# Reading an Antibody Interface on MerP

Our target is MerP, the binding protein of a MerTP family mercury permease from Actinomycetota, and the sequence we use may be a single domain of it. The site we are looking at spans two helices and their neighbouring loops.

The target sequence: MSEFTADGTDRTTTLKISGLTCEHCVAHVTEELEALPGVKNVSVILNKGGQSVATVVSDVVVDDAALAAAVDEAGDYVLDAVERDAV

The starting antibody Fv: VH: QVQLVQSGAEVKKPGSSVKVSCKASGGSFSSDVISWVRQAPGQGLEYLGYIIAYSGYANYNEKFKGRVTITADKSTSTAYMELSSLRSEDTAVYYCARAKAHDGSNPFNLKVWGQGTMVTVSS VL: DVVMTQSPLSLPVTLGQPASISCRSSQSLVSSNGRTYLNWFQQRPGQSPRRLIYKVSRRTSGVPDRFSGSGSGTDFTLKISRVEAEDVGVYYCMQGTHEPPTFGQGTKLEIK

Backbone model:
């Protein structure tokens, strides 16, 4: 038993993202994160002028590089932090 | 998955107009920028202009100002490019391409492209 | 308009060998926000253009890591570390920093 999330178990990853200013920013970030392999759901709480929070539900571990690349593809945003659930 | 599907090929006479459609699917059209680019046979790429779907703001390459009109219909997720006063030099494949836009983001990243629409202008 | 100049315009390459394409702009592509909006596109025969690289060096999702972009200011390079048969096509640089966006003339990559 080497991994708890290898098959069918959802994981929640929280992203702190600065630079989102409107609902269109949310749409762009959501689209790029949802396109990542294994991602099932993305929700974003917009905090204009501060750090917005994206919650990513996946059935695999999505590494930091993939998350950062998706955020950068979405626009001129900055991924400030990645926080993962304990198993 | 975002896709852009364009209207079919057209043959036009000089002096007429053509209107090419670009239908978006699989994404949030109202958050998009739709750009138009053309390619004459055997030639490179040339930028025509764009529209920001949520606002209807359009901007044009000065070379085509007065002849090109770009519009969007959010209810059908469709952008349109109309080129008037056609001449043989306007024979080209016309592409739509999608970029993302919001305050502070660059609208010219052109990630997703339509399949192209051949417009032939001949007498 | 910003003029984008590619070199070479024709690039025959042996399979498995590296390839390098230069793109130069007539003015700096650094925007007032410090970002550089230089993109690379690949157009395979009979297909629409496909974005490979954005913001100088960022690979589009699904683009193989044998493609890399570099450069700054006015001088930019696209490199393919090992050319494969599927890489045949025309490569365009494009600047999006200044309106209107403008493309280089294209570089035709062929297998010799």
């Amino acid at each position: 038993m080497s991994e708890f999330t290898a098959d069918g178990t959802d994981r929640t990853t929280t992203l702190k993202i600065s630079g989102l200013t409107c609902e269109h920013c949310v749409a762009h970030v959501t689209e790029e994160l949802e396109a990542l392999p294994g991602v099932k759901n993305v929700s974003v709480i917009l905090n204009k002028g501060g750090q917005s929070v994206a919650t990513v539900v996946s059935d695999v571990v999505v590494d930091d590089a993939a998350l950062a690349a998706a955020v950068d593809e979405a626009g001129d945003y900055v991924l400030d932090a990645v926080e993962r659930d304990a198993v | 998955q975002v896709q852009l599907v364009q209207s079919g090929a057209e043959v036009k006479k000089p002096g007429s107009s053509v209107k090419v459609s670009c239908k978006a699917s699989g994404g949030s059209f109202s958050s998009d920028v739709i750009s138009w680019v053309r390619q004459a046979p055997g030639q490179g790429l040339e930028y025509l202009g764009y529209i920001i779907a949520y606002s209807g703001y359009a901007n044009y390459n000065e070379k085509f100002k007065g002849r090109v009109t770009i519009t969007a219909d959010k209810s059908t997720s469709t952008a349109y490019m109309e080129l008037s006063s056609l001449r043989s030099e306007d024979t080209a494949v016309y592409y739509c391409a999608r970029a993302k836009a919001h305050d502070g983001s660059n609208p010219f990243n052109l990630k997703v492209w339509g399949q192209g629409t051949m417009v032939t202008v001949s007498s | 308009d910003v003029v984008m100049t590619q070199s070479p315009l024709s690039l025959p390459v042996t399979l498995g060998q590296p390839a390098s394409i230069s793109c130069r702009s007539s003015q700096s592509l650094v925007s007032s926000n410090g970002r550089t909006y230089l993109n690379w596109f690949q157009q395979r025969p009979g297909q629409s253009p496909r974005r490979l690289i954005y913001k100088v060096s960022r690979r589009t999702s699904g683009v193989p890591d044998r493609f890399s972009g570099s450069g700054s200011g006015t001088d930019f390079t696209l490199k393919i570390s090992r050319v494969e048969a599927e890489d045949v096509g025309v490569y365009y640089c494009m600047q999006g920093t200044h309106e209107p966006p403008t493309f280089g003339q294209g570089t035709k990559l062929e297998i010799k």

Every structure and outcome here is a computer prediction, with none measured at the bench. HC and LC mark the binder's heavy and light chains, numbered sequentially along each chain rather than by an antibody scheme. We compare each design with the parent sequence, meaning the best one so far.

## The loops across the site

We begin with HC A101P, LC R35K and LC R58L, which together underperform the parent sequence in silico. In the parent, HC Ala101 grazes target His28, while LC Arg35 and LC Arg58 form salt bridges with target Asp76 and Asp72, respectively. Leucine cannot keep a salt bridge, but this design has no reliable placement on the target, and we cannot single out a cause.

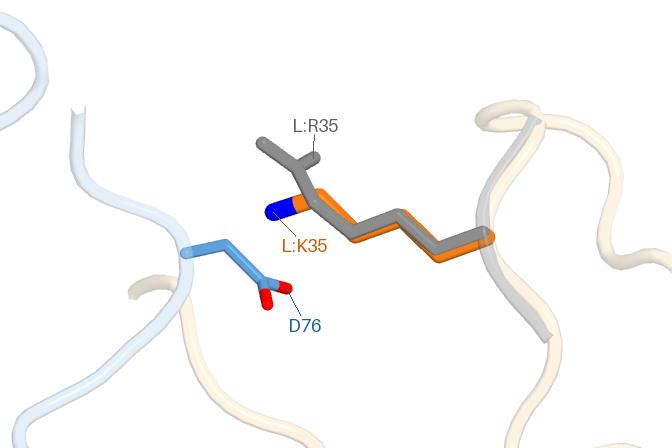
LC R35K is overlaid on the parent's pose beside target Asp76, with the old side chain gray, the new one orange and the target blue. These views use one predicted model apiece and draw its polar contacts as dashes; the text goes by what most predictions agree on, which may be fewer bonds.

Pair HC H102S with HC K111G, and the design underperforms in silico. HC His102 had rested against target Cys25, His28 and Tyr77, hydrogen bonding to the tyrosine, and HC Lys111 had paired with target Glu32 and touched Glu73. The smaller residues may give up those contacts, though their position is too uncertain to say.

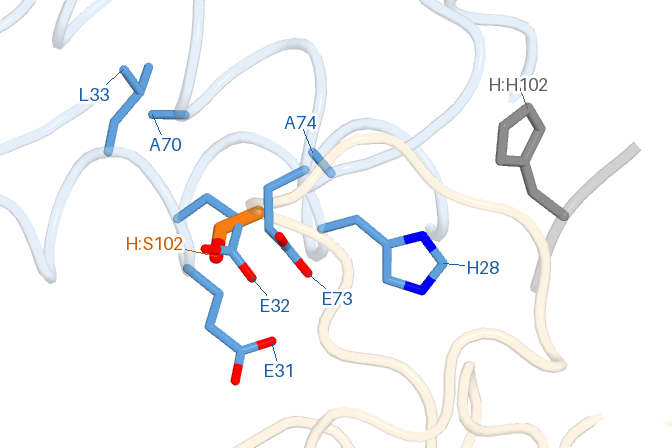
HC H102S is overlaid on the parent's pose, with target residues including His28, Glu31 and Glu32.

HC S31L, on its own, underperforms in silico. This CDR-H1 serine hydrogen bonds to target His24 and, through its backbone, to His28. We have no dependable structure for the leucine, but losing the hydroxyl is a plausible cost. The starting sequence remains our parent.

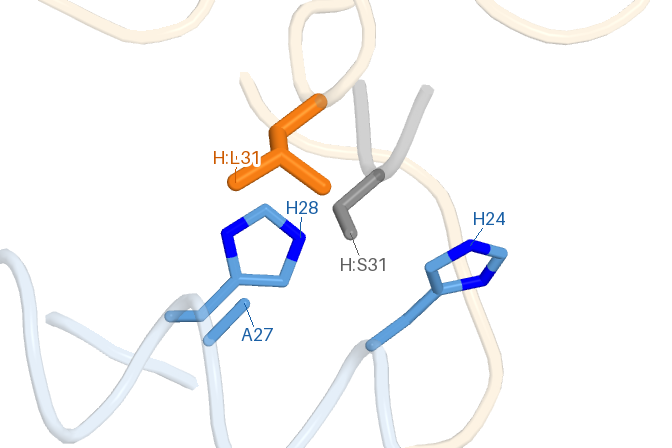
HC S31L is shown with target His24, Ala27 and His28.

## CDR-H3 and the histidine-bearing helix

Now take HC K100Y with HC H102G. This design outperforms the parent sequence in silico, and both edits carry forward. HC Lys100 had packed against target His28 and Glu32, with a salt bridge to the latter. Tyrosine extends the packing to Glu31 and Ala74 and hydrogen bonds to both glutamates.

HC Gly102 gives up nearly all the histidine's contacts, yet its neighbours gain hydrogen bonds: HC Ser105 and the HC Ala101 backbone reach target His28, and HC Gly104 meets target Asp76 backbone to backbone. Glycine may let the loop settle closer, although we cannot divide the credit between the edits.

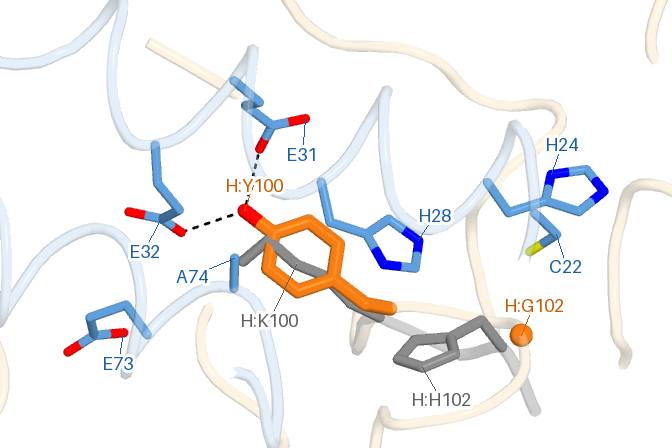
HC K100Y and H102G appear with target residues including His28, Glu31, Glu32 and Ala74.

With HC D103P, the design outperforms its parent in silico by a wide margin and replaces it. The aspartate only brushed target Thr21, Cys25 and Tyr77, whereas proline sits against Cys22. Proline restricts the backbone and may hold the loop in a useful shape. The edit also removes a negative charge facing a rather acidic site, which could help as well.

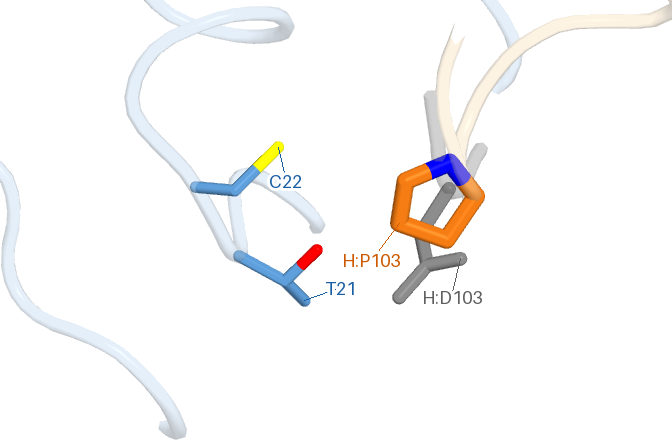
HC D103P is shown with target Thr21 and Cys22.

## The acidic patch and the heavy-chain flank

Combining HC K111G and LC R35K gives a design that underperforms severely in silico. In the parent, HC Lys111 bridges to target Glu32 and Glu73, and LC Arg35 to Asp76. No trustworthy pose emerges for the variant. Glycine removes a charge, and lysine lacks arginine's broad hydrogen-bonding group, so either edit could contribute.

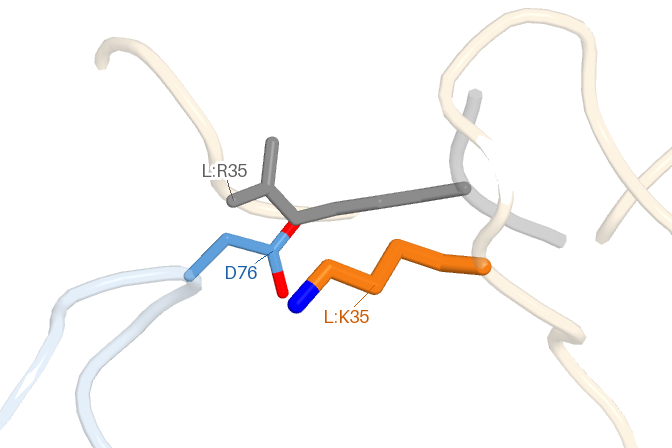
LC R35K is shown beside target Asp76.

HC S28N comes out level with the parent sequence in silico. Serine and asparagine alike only skim target Ala27 and Glu31, as we might expect at the rim of an interface. A new hydrogen bond from LC Lys55 to the target Asp72 backbone brings no evident gain, and we keep the serine.

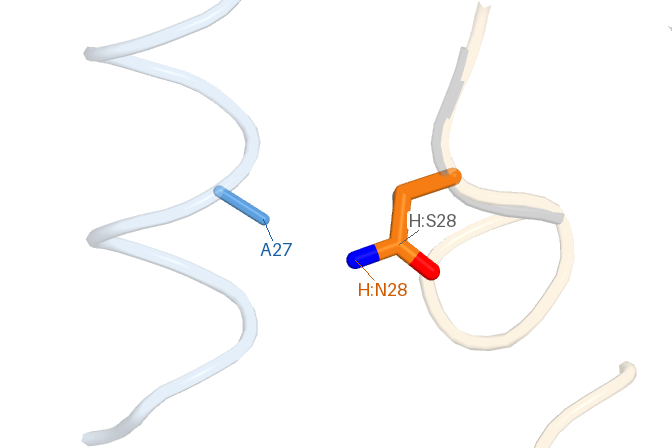
HC S28N appears beside target Ala27.

Together, HC S31I, HC Y54V and LC R35K greatly underperform in silico. HC Ile31 lies against target His24, Ala27 and His28 without serine's hydrogen bonds, and HC Val54 hardly reaches His24, where tyrosine had packed. LC Lys35 still touches target Asp76 but loses the salt bridge, and LC Tyr37 stops packing there. Keeping a charge, then, does not guarantee keeping its partner, though the blame here may be shared.

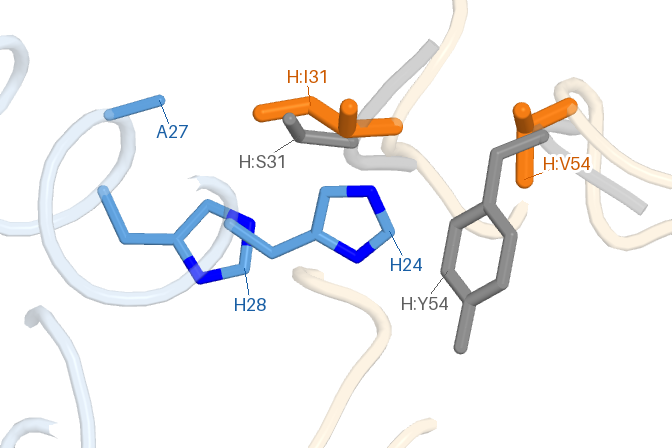
HC S31I and Y54V are shown with target His24, Ala27 and His28.

Next come HC S30D, V33A and Y100K, which outperform the parent sequence in silico and all carry forward. HC Asp30 grazes target His24 just as serine did, and HC position 33 has no lasting target contact before or after. The restored lysine trades tyrosine's hydrogen bonds for salt bridges with target Glu31 and Glu32, while HC Ser105 loses a hydrogen bond to the target Ala74 backbone. Charge pairing is an appealing explanation, but the other edits could be acting indirectly.

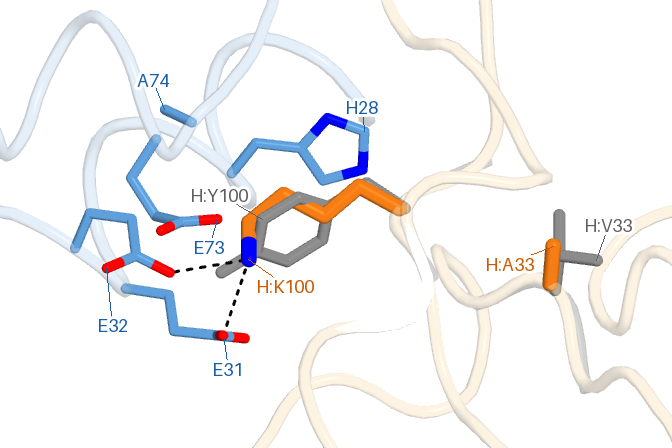
HC Y100K and V33A appear with target His28, Glu31, Glu32, Glu73 and Ala74.

In silico, HC S31D roughly matches the parent, and it is not retained. Aspartate preserves the hydrogen bond to target His24 and the backbone bond to His28, while its packing shifts from His24 to Ala27. Set beside the leucine and isoleucine designs, this suggests that the position favors a small hydrogen-bonding side chain.

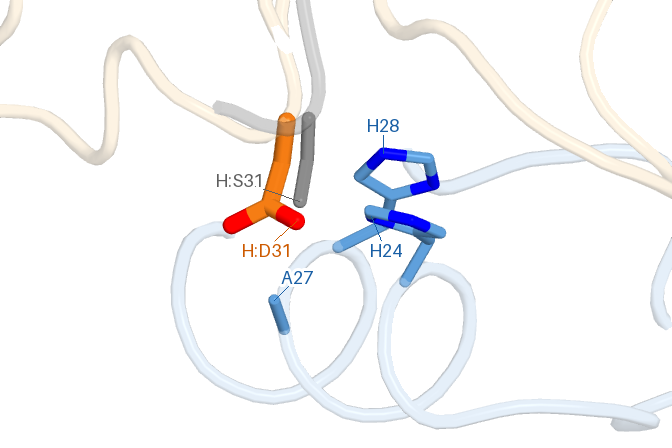
HC S31D is shown with target His24, Ala27 and His28.

## Around target Asp76 and Tyr77

The design carrying HC A101L, HC G104N and LC R35N underperforms heavily in silico. In the parent, the backbones of HC Ala101 and Gly104 bond to target His28 and Asp76, respectively, and LC Arg35 holds both the side chain and the backbone of Asp76. Larger residues might crowd CDR-H3, and asparagine cannot supply arginine's charge. Without a credible pose, both ideas remain inference.

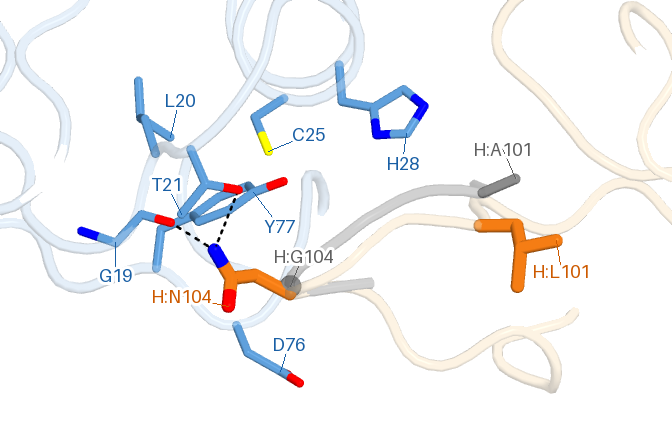
HC G104N and A101L appear with target residues including Cys25, His28, Asp76 and Tyr77.

HC S105A makes little difference in silico, so the parent stays. Alanine loses serine's hydrogen bond to target His28, while the HC Pro103 backbone gains one to target Tyr77. Perhaps one offsets the other, or perhaps the serine's bond contributes little.

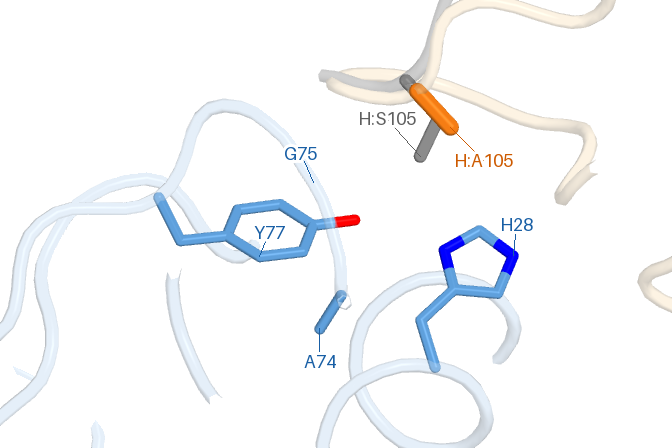
HC S105A is shown with target His28, Ala74, Gly75 and Tyr77.

When HC Y54H joins LC N33Y and LC Y37K, the design underperforms by a long way in silico. HC His54 keeps the packing against target His24. But LC Tyr37 had packed against and hydrogen bonded to target Asp76, LC Asn33 had brushed it, and neither replacement holds a contact.

LC Tyr54 and Arg58 also lose their packing against target Asp72, and LC Lys55 its bond to the Gly75 backbone. New CDR-H3 hydrogen bonds to target Ala74 and Tyr77 do not rescue the design. The contacts point toward the light chain, without isolating an edit.

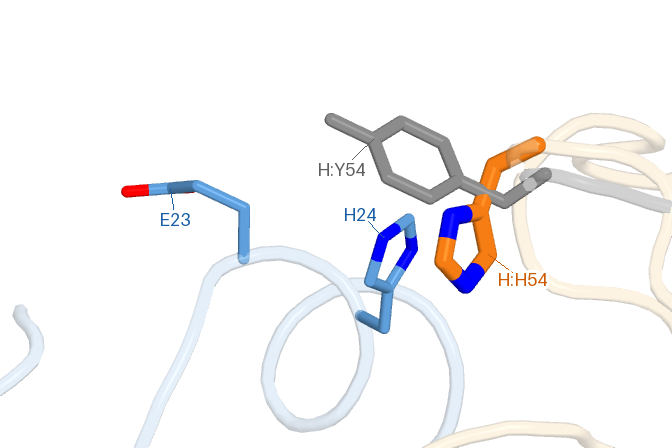
HC Y54H appears with target Glu23 and His24.

The single edit HC G104V sharply underperforms in silico. Valine keeps the backbone bond to target Asp76 and even adds packing against Tyr77, while HC Ser105 gains a bond to the target Ala74 backbone. Farther away, however, HC Ser31 loses its packing against target His24, and LC Tyr54 its bond to the Glu73 backbone. A branched side chain may strain the loop or shift the whole antibody, since the local contacts alone do not explain the drop.

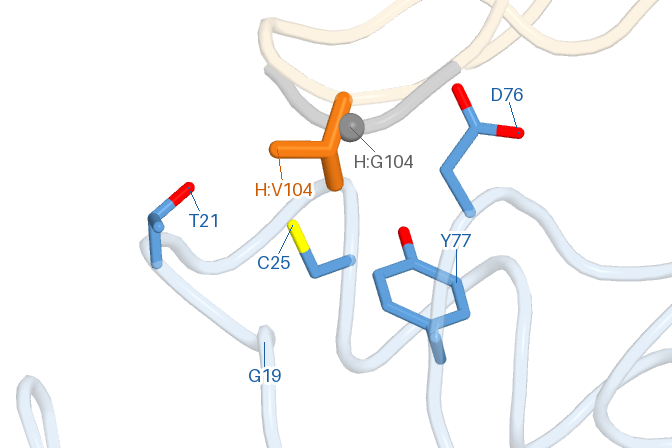
HC G104V is shown with target Gly19, Thr21, Cys25, Asp76 and Tyr77.

## The glutamates of the two helices

Reverse a charge with HC K111D, and the design underperforms drastically in silico. Lysine had linked target Glu32 and Glu73 through salt bridges, whereas aspartate, probably repelled, makes no stable contact. The change spreads: HC Lys100 loses its bridge to target Glu31, and HC Ala101 and Gly104 lose their backbone bonds. New contacts from HC Ser31, Asp32 and Ser105 fail to compensate.

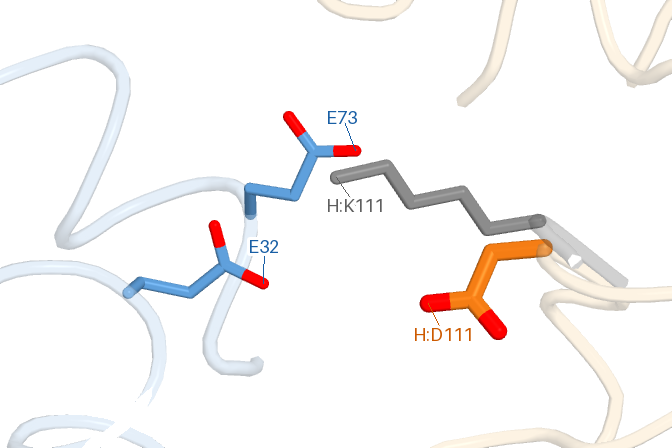
HC K111D appears with target Glu32 and Glu73.

HC K100Y, S105A and K111S, taken together, underperform the parent sequence in silico. Tyrosine replaces the salt bridges to target Glu31 and Glu32 with hydrogen bonds, alanine drops the bond to His28, and serine lets go of Glu32 and Glu73. LC Arg58 also stops packing against target Asp72. Since HC S105A alone changes little, the lost lysines are the likelier cause.

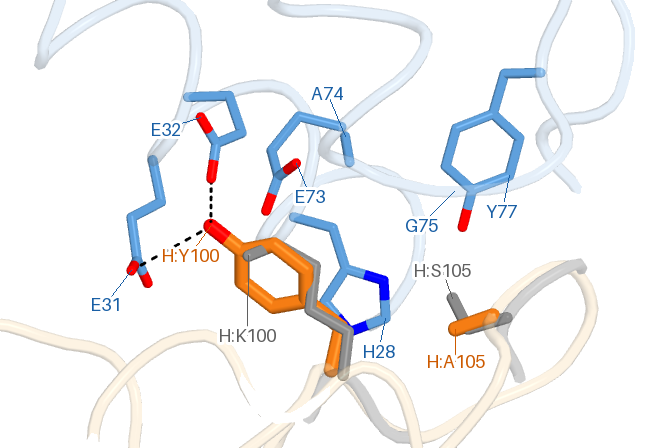
HC K100Y and S105A are shown with target residues including His28, Glu31, Glu32 and Tyr77.

## The whole interface

The best design of the series differs from the start by HC S30D, V33A, H102G and D103P, with HC Lys100 restored and the light chain unchanged. It far outperforms the starting sequence in silico, and its predicted interface carries moderate confidence.

Its sequence: VH: QVQLVQSGAEVKKPGSSVKVSCKASGGSFDSDAISWVRQAPGQGLEYLGYIIAYSGYANYNEKFKGRVTITADKSTSTAYMELSSLRSEDTAVYYCARAKAGPGSNPFNLKVWGQGTMVTVSS VL: DVVMTQSPLSLPVTLGQPASISCRSSQSLVSSNGRTYLNWFQQRPGQSPRRLIYKVSRRTSGVPDRFSGSGSGTDFTLKISRVEAEDVGVYYCMQGTHEPPTFGQGTKLEIK

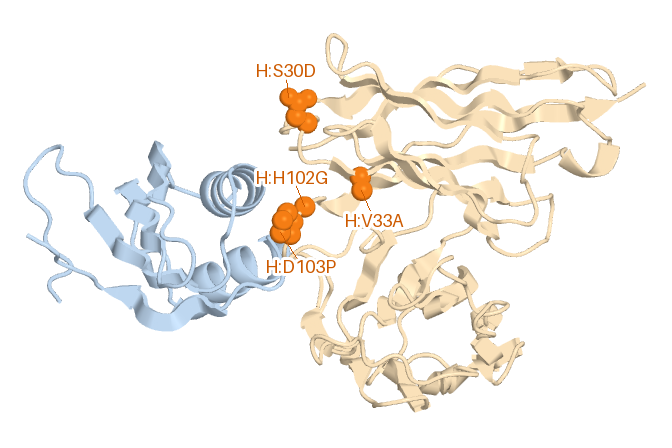
The final complex shows the target in pale blue and the binder in pale orange, with side chains that differ from the start as orange spheres.

So what does MerP ask of a binder? The predictions favor positive side chains facing its acidic residues: HC Arg98, Lys100 and Lys111 around target Glu31, Glu32 and Glu73, and LC Arg35, Arg51, Lys55 and Arg58 around target Asp72, Glu73 and Asp76. LC Tyr37 and Tyr54 add packing and hydrogen bonds there. Of these positions, only HC 111 is tested alone, so the others rest on combined edits or modelled contacts.

They also favor a compact CDR-H3 tip, with HC Ala101, Gly102, Pro103 and Gly104 offering backbone bonds to target His28 and Asp76 and a proline ring to Cys22. At target His24, they favor a small hydrogen-bonding residue at HC 31, with the ring of HC Tyr54 alongside. HC 28 and 105 tolerate the modest changes tried.

The predictions warn against a negative charge at HC 111, bulk at HC 104 and a hydrophobic side chain at HC 31. More tentatively, they warn against disturbing the light-chain arginine and tyrosine that hold target Asp76.